Biochemist: The target is a Fes1 domain-containing nucleotide exchange factor protein from Nematocida, possibly just one domain of it: MEEKNIEYDKEMAEIFVDPYKYAVTVHISNIKSPNNTVEIKKEYIEGLETILVKQDISTAASIFKMLGDCTDLISVPGVEDDVCRMLGYIAQNVEPVAKELLRCGVVKKCMDLYKDKPEAVNGIVFLFTILNNTLSDFSAEIKASGEDPSIISQISKDGPHITSKSQERLAEIIKSLAK

The starting design is a 68-residue minibinder: MKKLTEEELFRILKKLEKLMFEVKDIYKELAKKGGNSESLELVKEIYESLQDAYIEVFRAIVQVRRSQ

Computed backbone of the complex, before any changes:
Amino acid sequence: MEEKNIEYDKEMAEIFVDPYKYAVTVHISNIKSPNNTVEIKKEYIEGLETILVKQDISTAASIFKMLGDCTDLISVPGVEDDVCRMLGYIAQNVEPVAKELLRCGVVKKCMDLYKDKPEAVNGIVFLFTILNNTLSDFSAEIKASGEDPSIISQISKDGPHITSKSQERLAEIIKSLAK
Amino acid sequence: MKKLTEEELFRILKKLEKLMFEVKDIYKELAKKGGNSESLELVKEIYESLQDAYIEVFRAIVQVRRSQ
Repeated sequence: MEEKNIEYDKEMAEIFVDPYKYAVTVHISNIKSPNNTVEIKKEYIEGLETILVKQDISTAASIFKMLGDCTDLISVPGVEDDVCRMLGYIAQNVEPVAKELLRCGVVKKCMDLYKDKPEAVNGIVFLFTILNNTLSDFSAEIKASGEDPSIISQISKDGPHITSKSQERLAEIIKSLAK
Repeated sequence: MKKLTEEELFRILKKLEKLMFEVKDIYKELAKKGGNSESLELVKEIYESLQDAYIEVFRAIVQVRRSQ
């Protein structure tokens, strides 16, 4: 009967997942798991970066669907800096990925993180630096994603957690957004 | 003493991908020909083992990078 074939086809689809999609799914799950230590989560972040940096454009559709899930990792306690840096590395010099991170709300997600945990500022500034350098017009792309670029000016250039390197990077970002 | 390289591990990844696709094809052809449930389950179990190995190779790549 058709019901048994539907259940059988559903089971097969669950098992024969594309290898890259499966690997990304497992890594994201382990980064989110409360049962994993911060060090184990960092291992999975390094592994996830390896998967995503090595992707060619031919697998982009399945990976682009998962980039939103990757941006949600920004708030995982203890690995916020690691995730921001990973997102930067996968977007570096890859304009379609940088645009997709913006479409997934990465600027708002980072600014929400900053408001909750200002100690995350250095990873956030690193990521915004990469996006600014990768996109021809970072301000325009932020606007295209439905966000206000001026929200980035809420980052304190003189806060207790920001490094001198990040201050320098932030100044360049703000200058870029003002043009 | 020679150490395992990232290049060797990426080569293993590619071979595992090929095997996973081949095992998937075997399952599909066996199911199309009316293969019994015992045989289909064996092929499914092989695929699941390849998935586990695939994850472990990525973890090995991380360990190799950390040891450098």

How does it sit?

Structural biologist: It lies with two helices against the target. Binder Tyr27, Lys44, Tyr47 and Gln51 gather around target Ile15 and the loop that follows. Binder Tyr54, Ile55 and Phe58 cover a largely hydrophobic surface around target Ala23, while binder Arg59 and Arg66 meet an acidic patch formed by target Glu43 and Glu46. All the structures and outcomes here are computed predictions, untested by experiment.

Biochemist: The first round is Y47F+R66E. Binder Tyr47 touches target Phe16 and hydrogen-bonds to the backbone of target Val17, while binder Arg66 forms salt bridges with the acidic patch. What happens?

Structural biologist: Predicted binding is reduced, so the start remains the current lead. Phe47 keeps the packing without the hydrogen bond, and Glu66 puts a negative charge beside target Glu46. Either could be responsible.

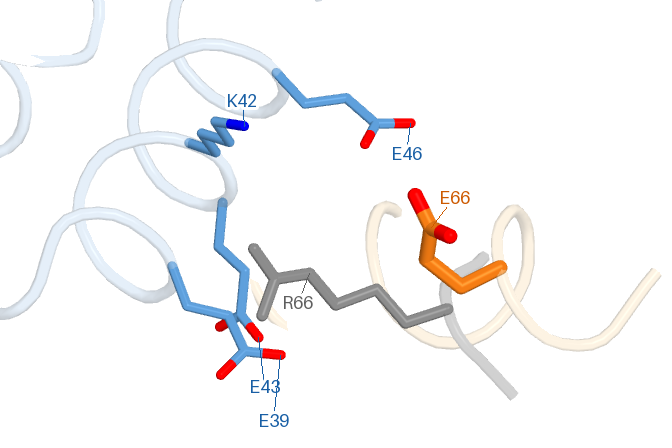
R66E beside target Glu43 and Glu46, with the old side chain gray, the new one orange and target residues blue. Each close-up shows one of several predicted models, with close polar atoms joined by dashes; the text counts only contacts that most of the models share.

Biochemist: What about K44I+Q51N+Q63R? Lys44 rests on target Ile15, Gln51 bonds to that residue's backbone and touches target Tyr22, and Gln63 hydrogen-bonds to target Glu43.

Structural biologist: It comes out ahead in the prediction and becomes the current lead. Ile44 covers target Ile15 and Phe16. The shorter Asn51 bonds to the backbone of target Val17 and lies against target Pro19 and Tyr22, while Arg63 forms a salt bridge with target Glu43. Binder Asp52 and Arg59 also gain hydrogen bonds to target Tyr22 and Tyr44, respectively. Each mutation looks suited to its surroundings, but none can be credited alone.

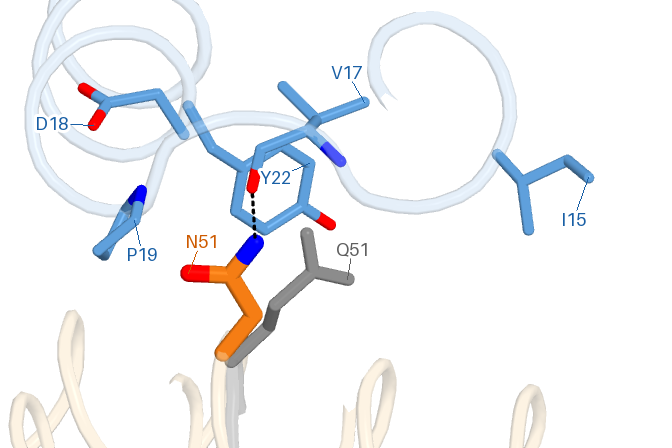
Q51N among target Ile15, Val17, Pro19 and Tyr22.

Biochemist: And Y47F by itself? Tyr47 now touches target Phe16 and Val17 and still makes its backbone bond.

Structural biologist: Predicted affinity falls sharply. Phe47 retains only target Phe16, and binder Asn51 also loses its bond to target Val17. In this design, the hydroxyl seems to help both binder residues engage the loop.

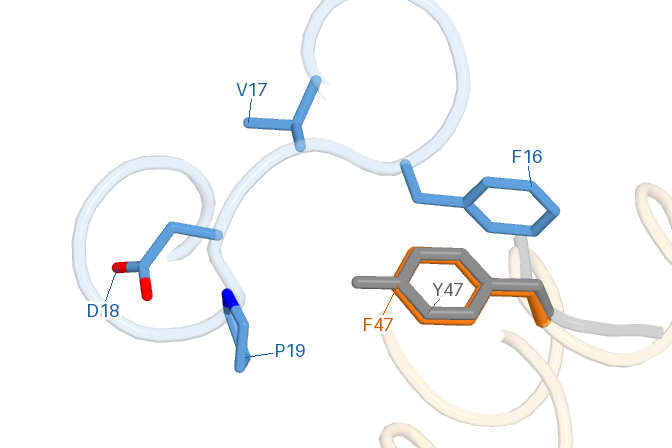
Y47F beside target Phe16 and Val17.

Biochemist: How does I44V+Y47M+R65E fare? Ile44 covers target Ile15 and Phe16, Tyr47 holds the loop, and Arg65 hydrogen-bonds to target Thr50.

Structural biologist: It lands far behind in the prediction. Val44 only grazes target Phe16, Met47 lies on target Ile15 and Phe16, and binder Asn51, Asp52 and Arg59 lose hydrogen bonds. Glu65 and binder Glu6 gain salt bridges with target Lys54, apparently too little to compensate.

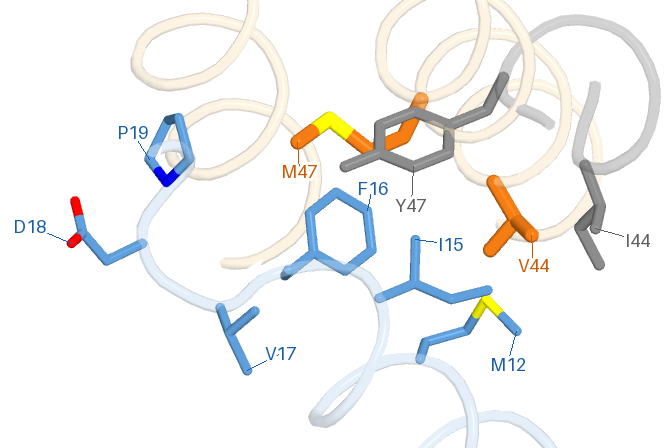
I44V+Y47M near target Ile15, Phe16 and Val17.

Biochemist: Y47H puts a smaller polar ring where the tyrosine meets target Phe16 and Val17. What follows?

Structural biologist: Predicted binding is greatly reduced. His47 touches only target Phe16, and binder Asn51 again loses its backbone bond. Histidine can donate a hydrogen bond, but probably lacks the reach here.

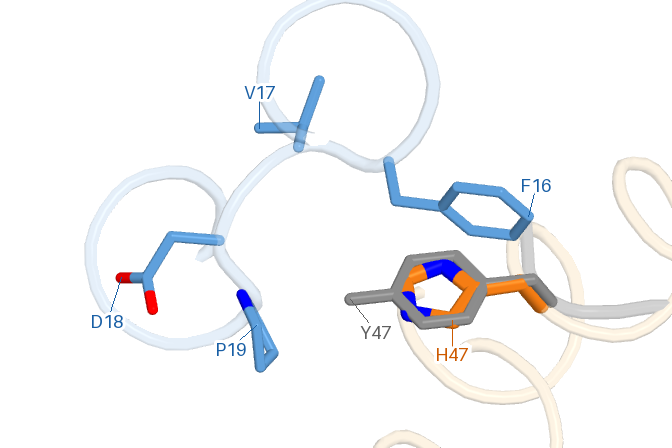
Y47H beside target Phe16 and Val17.

Biochemist: Next is I44R+F58A+R63L. Ile44 sits on target Ile15 and Phe16, Phe58 on target Ala23, Thr50 and Ile51, and Arg63 pairs with target Glu43.

Structural biologist: That combination is expected to hurt badly. The binder cannot be placed reliably, so there are no new contacts to interpret. Giving up hydrophobic packing and a salt bridge together is a plausible cause.

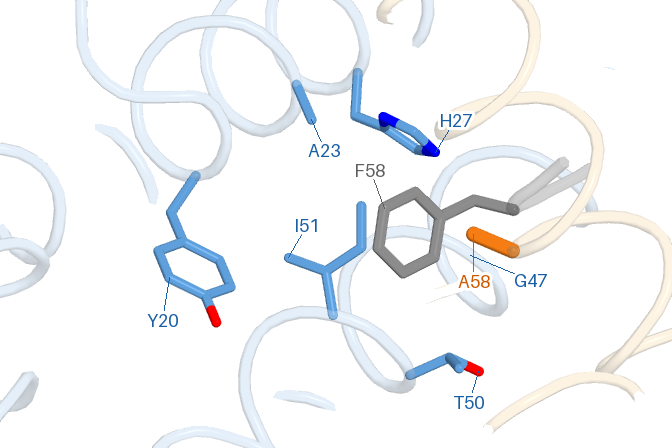
F58A among target Ala23, Thr50 and Ile51.

Biochemist: What of K28I+Y47F+Y54L? Lys28 touches target Tyr8, and Tyr47 holds the loop. Tyr54 lies on target Pro19, Tyr20 and Ala23, with a hydrogen bond to that tyrosine.

Structural biologist: Predicted affinity falls. Ile28 adds contact with target Met12, but Leu54 keeps only target Tyr20, and neither Phe47 nor binder Asn51 bonds to the loop. Those losses probably outweigh the added packing.

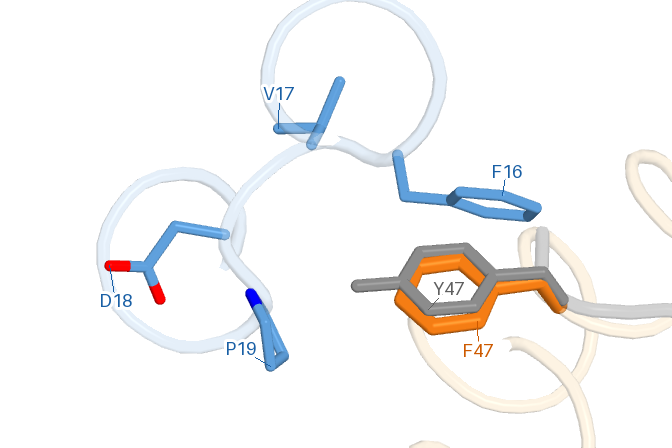
Y47F with target Phe16, Val17 and Pro19.

Biochemist: On the binder's first helix, Glu17 hydrogen-bonds to target Tyr20 and Lys24 leans on target Phe16. What does E17Q+K24S do?

Structural biologist: It comes out behind in the prediction. Gln17 merely brushes target Pro19 and Tyr20, while Ser24 still touches target Phe16. The charged glutamate may be the better hydrogen-bond acceptor, though shortening the lysine could matter too.

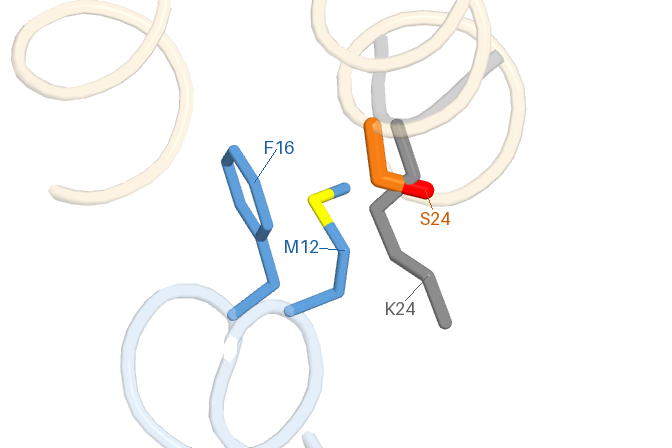
K24S near target Met12 and Phe16.

Biochemist: And K28R+R59M? Lys28 contacts target Tyr8, while Arg59 pairs with target Glu43 and both touches and hydrogen-bonds to target Tyr44.

Structural biologist: Predicted binding is reduced. Arg28 makes only a glancing contact with target Met12. Met59 still lies against target Glu43 and Tyr44 but lacks the polar bonds, suggesting that filling this space may not be enough.

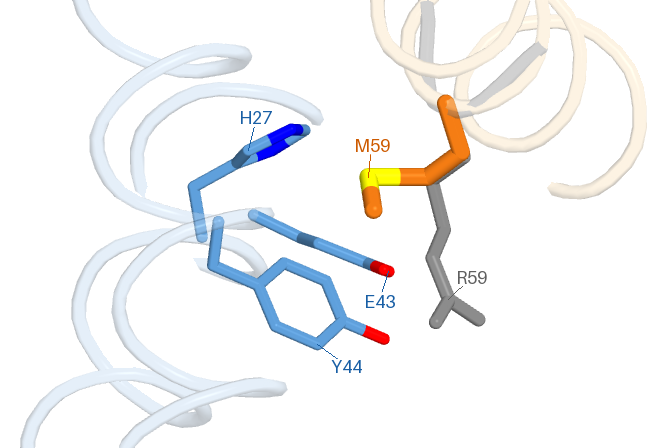
R59M beside target Glu43 and Tyr44.

Biochemist: Then comes I55M+R65K+R66S. Ile55 nestles among target Tyr22, Ala23 and Val26, Arg65 bonds to target Thr50, and Arg66 engages the acidic patch.

Structural biologist: Predicted affinity drops steeply, and no trustworthy binding arrangement emerges. Serine removes a complementary charge and methionine may fit poorly, but both explanations are guesses.

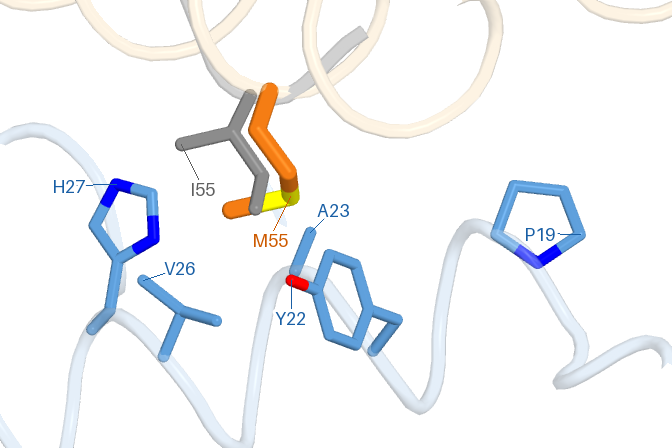
I55M near target Tyr22, Ala23 and Val26, with the variant laid onto the earlier design's pose.

Biochemist: What about M20K+R66F? Met20 rests on target Pro19, and Arg66 pairs with target Glu43 and Glu46.

Structural biologist: This falls far behind in the prediction, with the binder's position again uncertain. A charge facing proline and an aromatic ring facing carboxylates both look mismatched, though their effects cannot be separated.

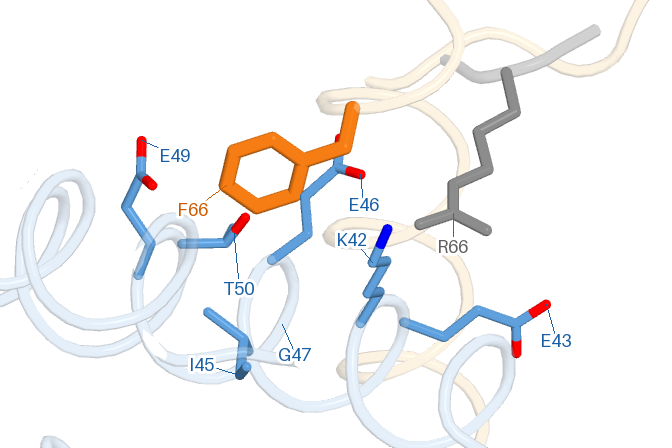
R66F near target Glu43 and Glu46, with the variant superimposed on the earlier design's pose.

Biochemist: Y54F removes a hydroxyl from the ring that touches target Pro19, Tyr20 and Ala23 and hydrogen-bonds to target Tyr20. How does that go?

Structural biologist: Predicted binding is improved, making this the current lead. Phe54 stays against target Pro19 and Tyr20, without the hydrogen bond or the alanine contact. The contacts don't explain the gain; perhaps the bond never repaid the cost of taking the hydroxyl out of water.

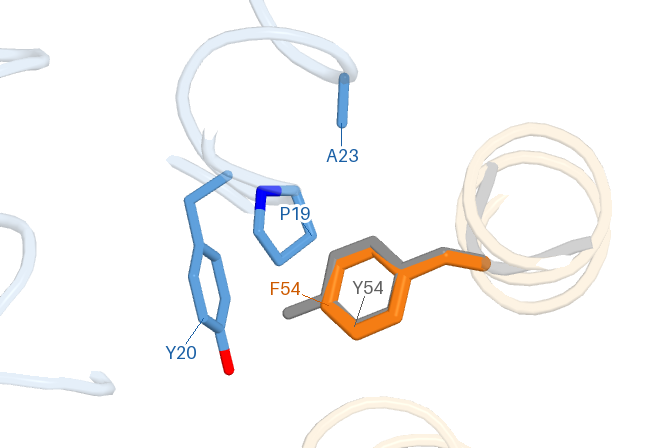
Y54F beside target Pro19, Tyr20 and Ala23.

Biochemist: And E48N+I55V? Glu48 has no consistent partner, while Ile55 meets target Tyr22, Ala23 and Val26.

Structural biologist: Predicted affinity rises, and both mutations join the current lead. Val55 keeps the same neighbors and Asn48 still has no steady contact, so no cause is evident. A better fit or less negative charge near an acidic target could contribute.

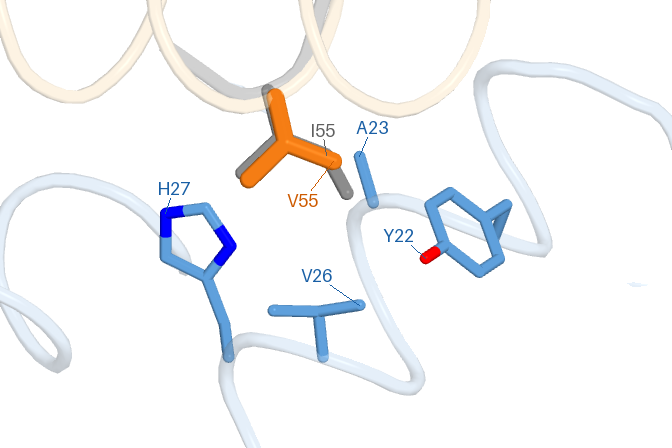
I55V among target Tyr22, Ala23 and Val26.

Biochemist: Binder Asp52 hydrogen-bonds to target Tyr22, and binder Arg63 pairs with target Glu43. What comes of D52I+R63Y?

Structural biologist: Predicted binding is essentially unchanged, so the current lead stays. Ile52 skims target Tyr22, Tyr63 finds no lasting partner, and binder Arg59 loses its bond to target Tyr44. Those polar contacts seem dispensable here, unless the mutations offset each other.

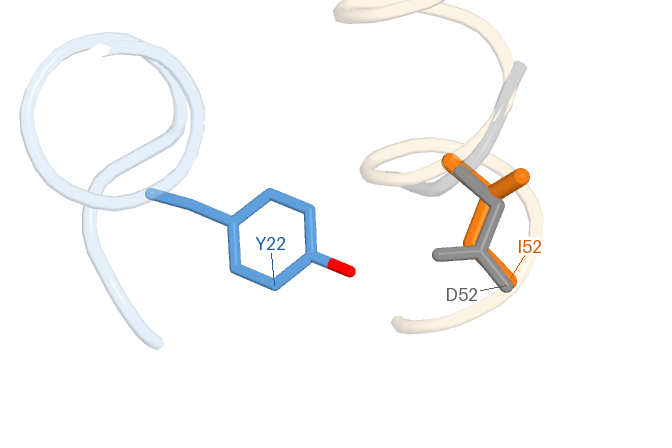
D52I beside target Tyr22.

Biochemist: What about R66K? In the current lead, Arg66 lies against target Glu43 and forms a salt bridge with target Glu46.

Structural biologist: It comes out about level in the prediction and is not kept. Lys66 pairs with target Glu43, while binder Arg65 loses a salt bridge to target Glu46 and gains packing against target Thr50. Positive charge at binder position 66 may matter more than the exact pairing.

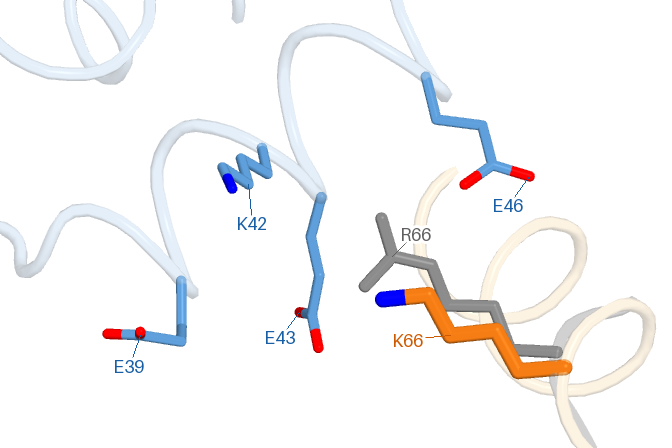
R66K beside target Glu43 and Glu46.

Biochemist: And S39A+F54L? Ser39 makes no regular contact with the target, and Phe54 covers target Pro19 and Tyr20.

Structural biologist: The pair is expected to hurt. Ala39 likewise has no steady partner, and Leu54 reaches only target Pro19. As in the earlier round with Leu54, leucine seems unable to span both target residues, although an effect of S39A cannot be excluded.

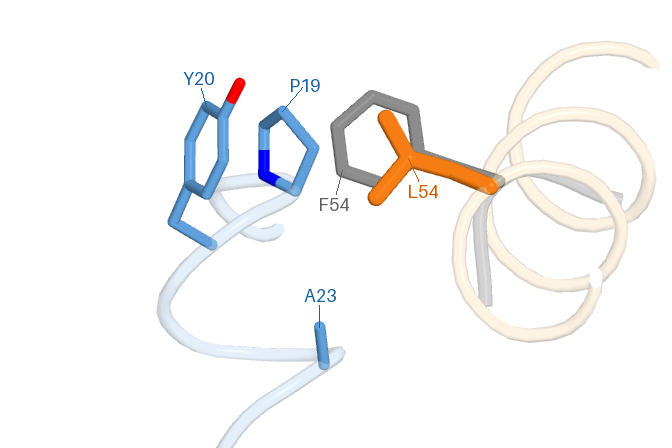
F54L beside target Pro19 and Tyr20.

Biochemist: How about Y27I+V62Y? Tyr27 lies on target Met12 and Phe16, and Val62 against target Glu43 and Glu46.

Structural biologist: Predicted binding is severely reduced, and the complex is too uncertain to read. Isoleucine may cover less surface than the ring, or tyrosine may crowd the space that valine occupied.

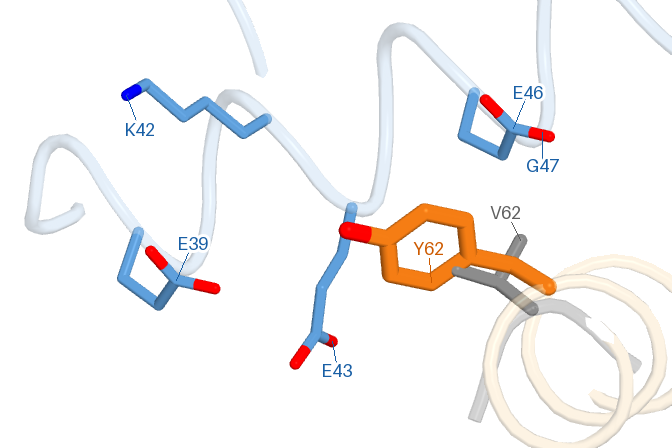
V62Y near target Glu43, Glu46 and Gly47.

Biochemist: What does Y47F do in the current lead? Tyr47 still touches target Phe16 and Val17 and bonds to the latter's backbone.

Structural biologist: Predicted affinity holds roughly steady, and the tyrosine stays. Phe47 loses its own hydrogen bond, but this time it keeps contact with both target residues, and binder Asn51 keeps its backbone bond. The earlier penalty may therefore reflect a wider loosening at the loop. The contacts don't show why this background avoids it.

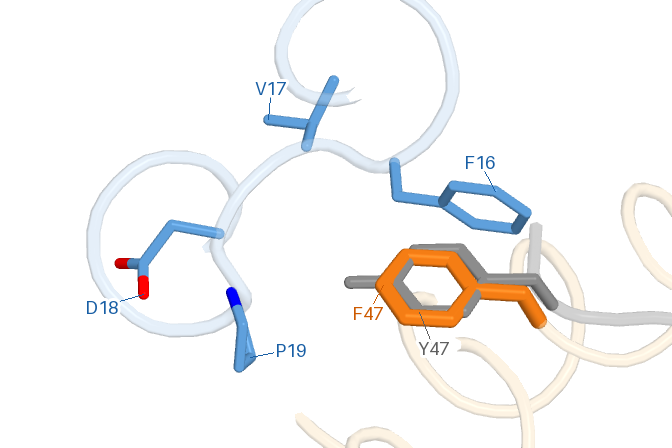
Y47F against target Phe16, Val17 and Asp18.

Biochemist: Which design is best overall?

Structural biologist: The one carrying K44I+E48N+Q51N+Y54F+I55V+Q63R. It is far ahead of the start in the prediction, with a confidently modelled interface. Its sequence is: MKKLTEEELFRILKKLEKLMFEVKDIYKELAKKGGNSESLELVIEIYNSLNDAFVEVFRAIVRVRRSQ

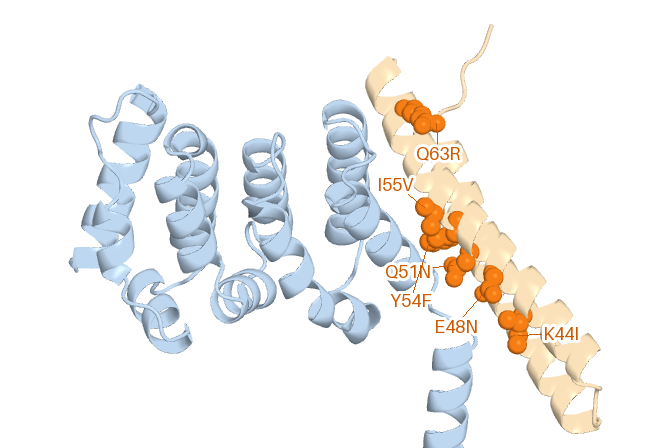
The whole final complex, with the target pale blue, the binder pale orange and side chains that differ from the start as orange spheres.

Biochemist: So what does this target want from a binder?

Structural biologist: Around target Ile15, Phe16 and Val17, the predictions favor hydrophobic cover plus hydrogen bonds to the backbone, supplied by binder Tyr27, Ile44, Tyr47 and Asn51. Tyrosine is the safest choice at 47, since phenylalanine is tolerated in only one background.

Across the middle, they favor nonpolar binder side chains: Met20 and Phe54 at target Pro19, a compact branched Val55 by target Val26, and Phe58 against target Ile51. Binder Glu17 adds a hydrogen-bond acceptor for target Tyr20.

At target Glu43 and Glu46, they favor positive charge, with arginine at binder position 59 and arginine or lysine at 66, flanking a small Val62. Binder Arg63 appears more replaceable.

The predictions argue against loosening the hold on the loop, putting leucine at binder position 54, or removing the positive charge at 59 or 66, though much of that evidence comes from combined mutations.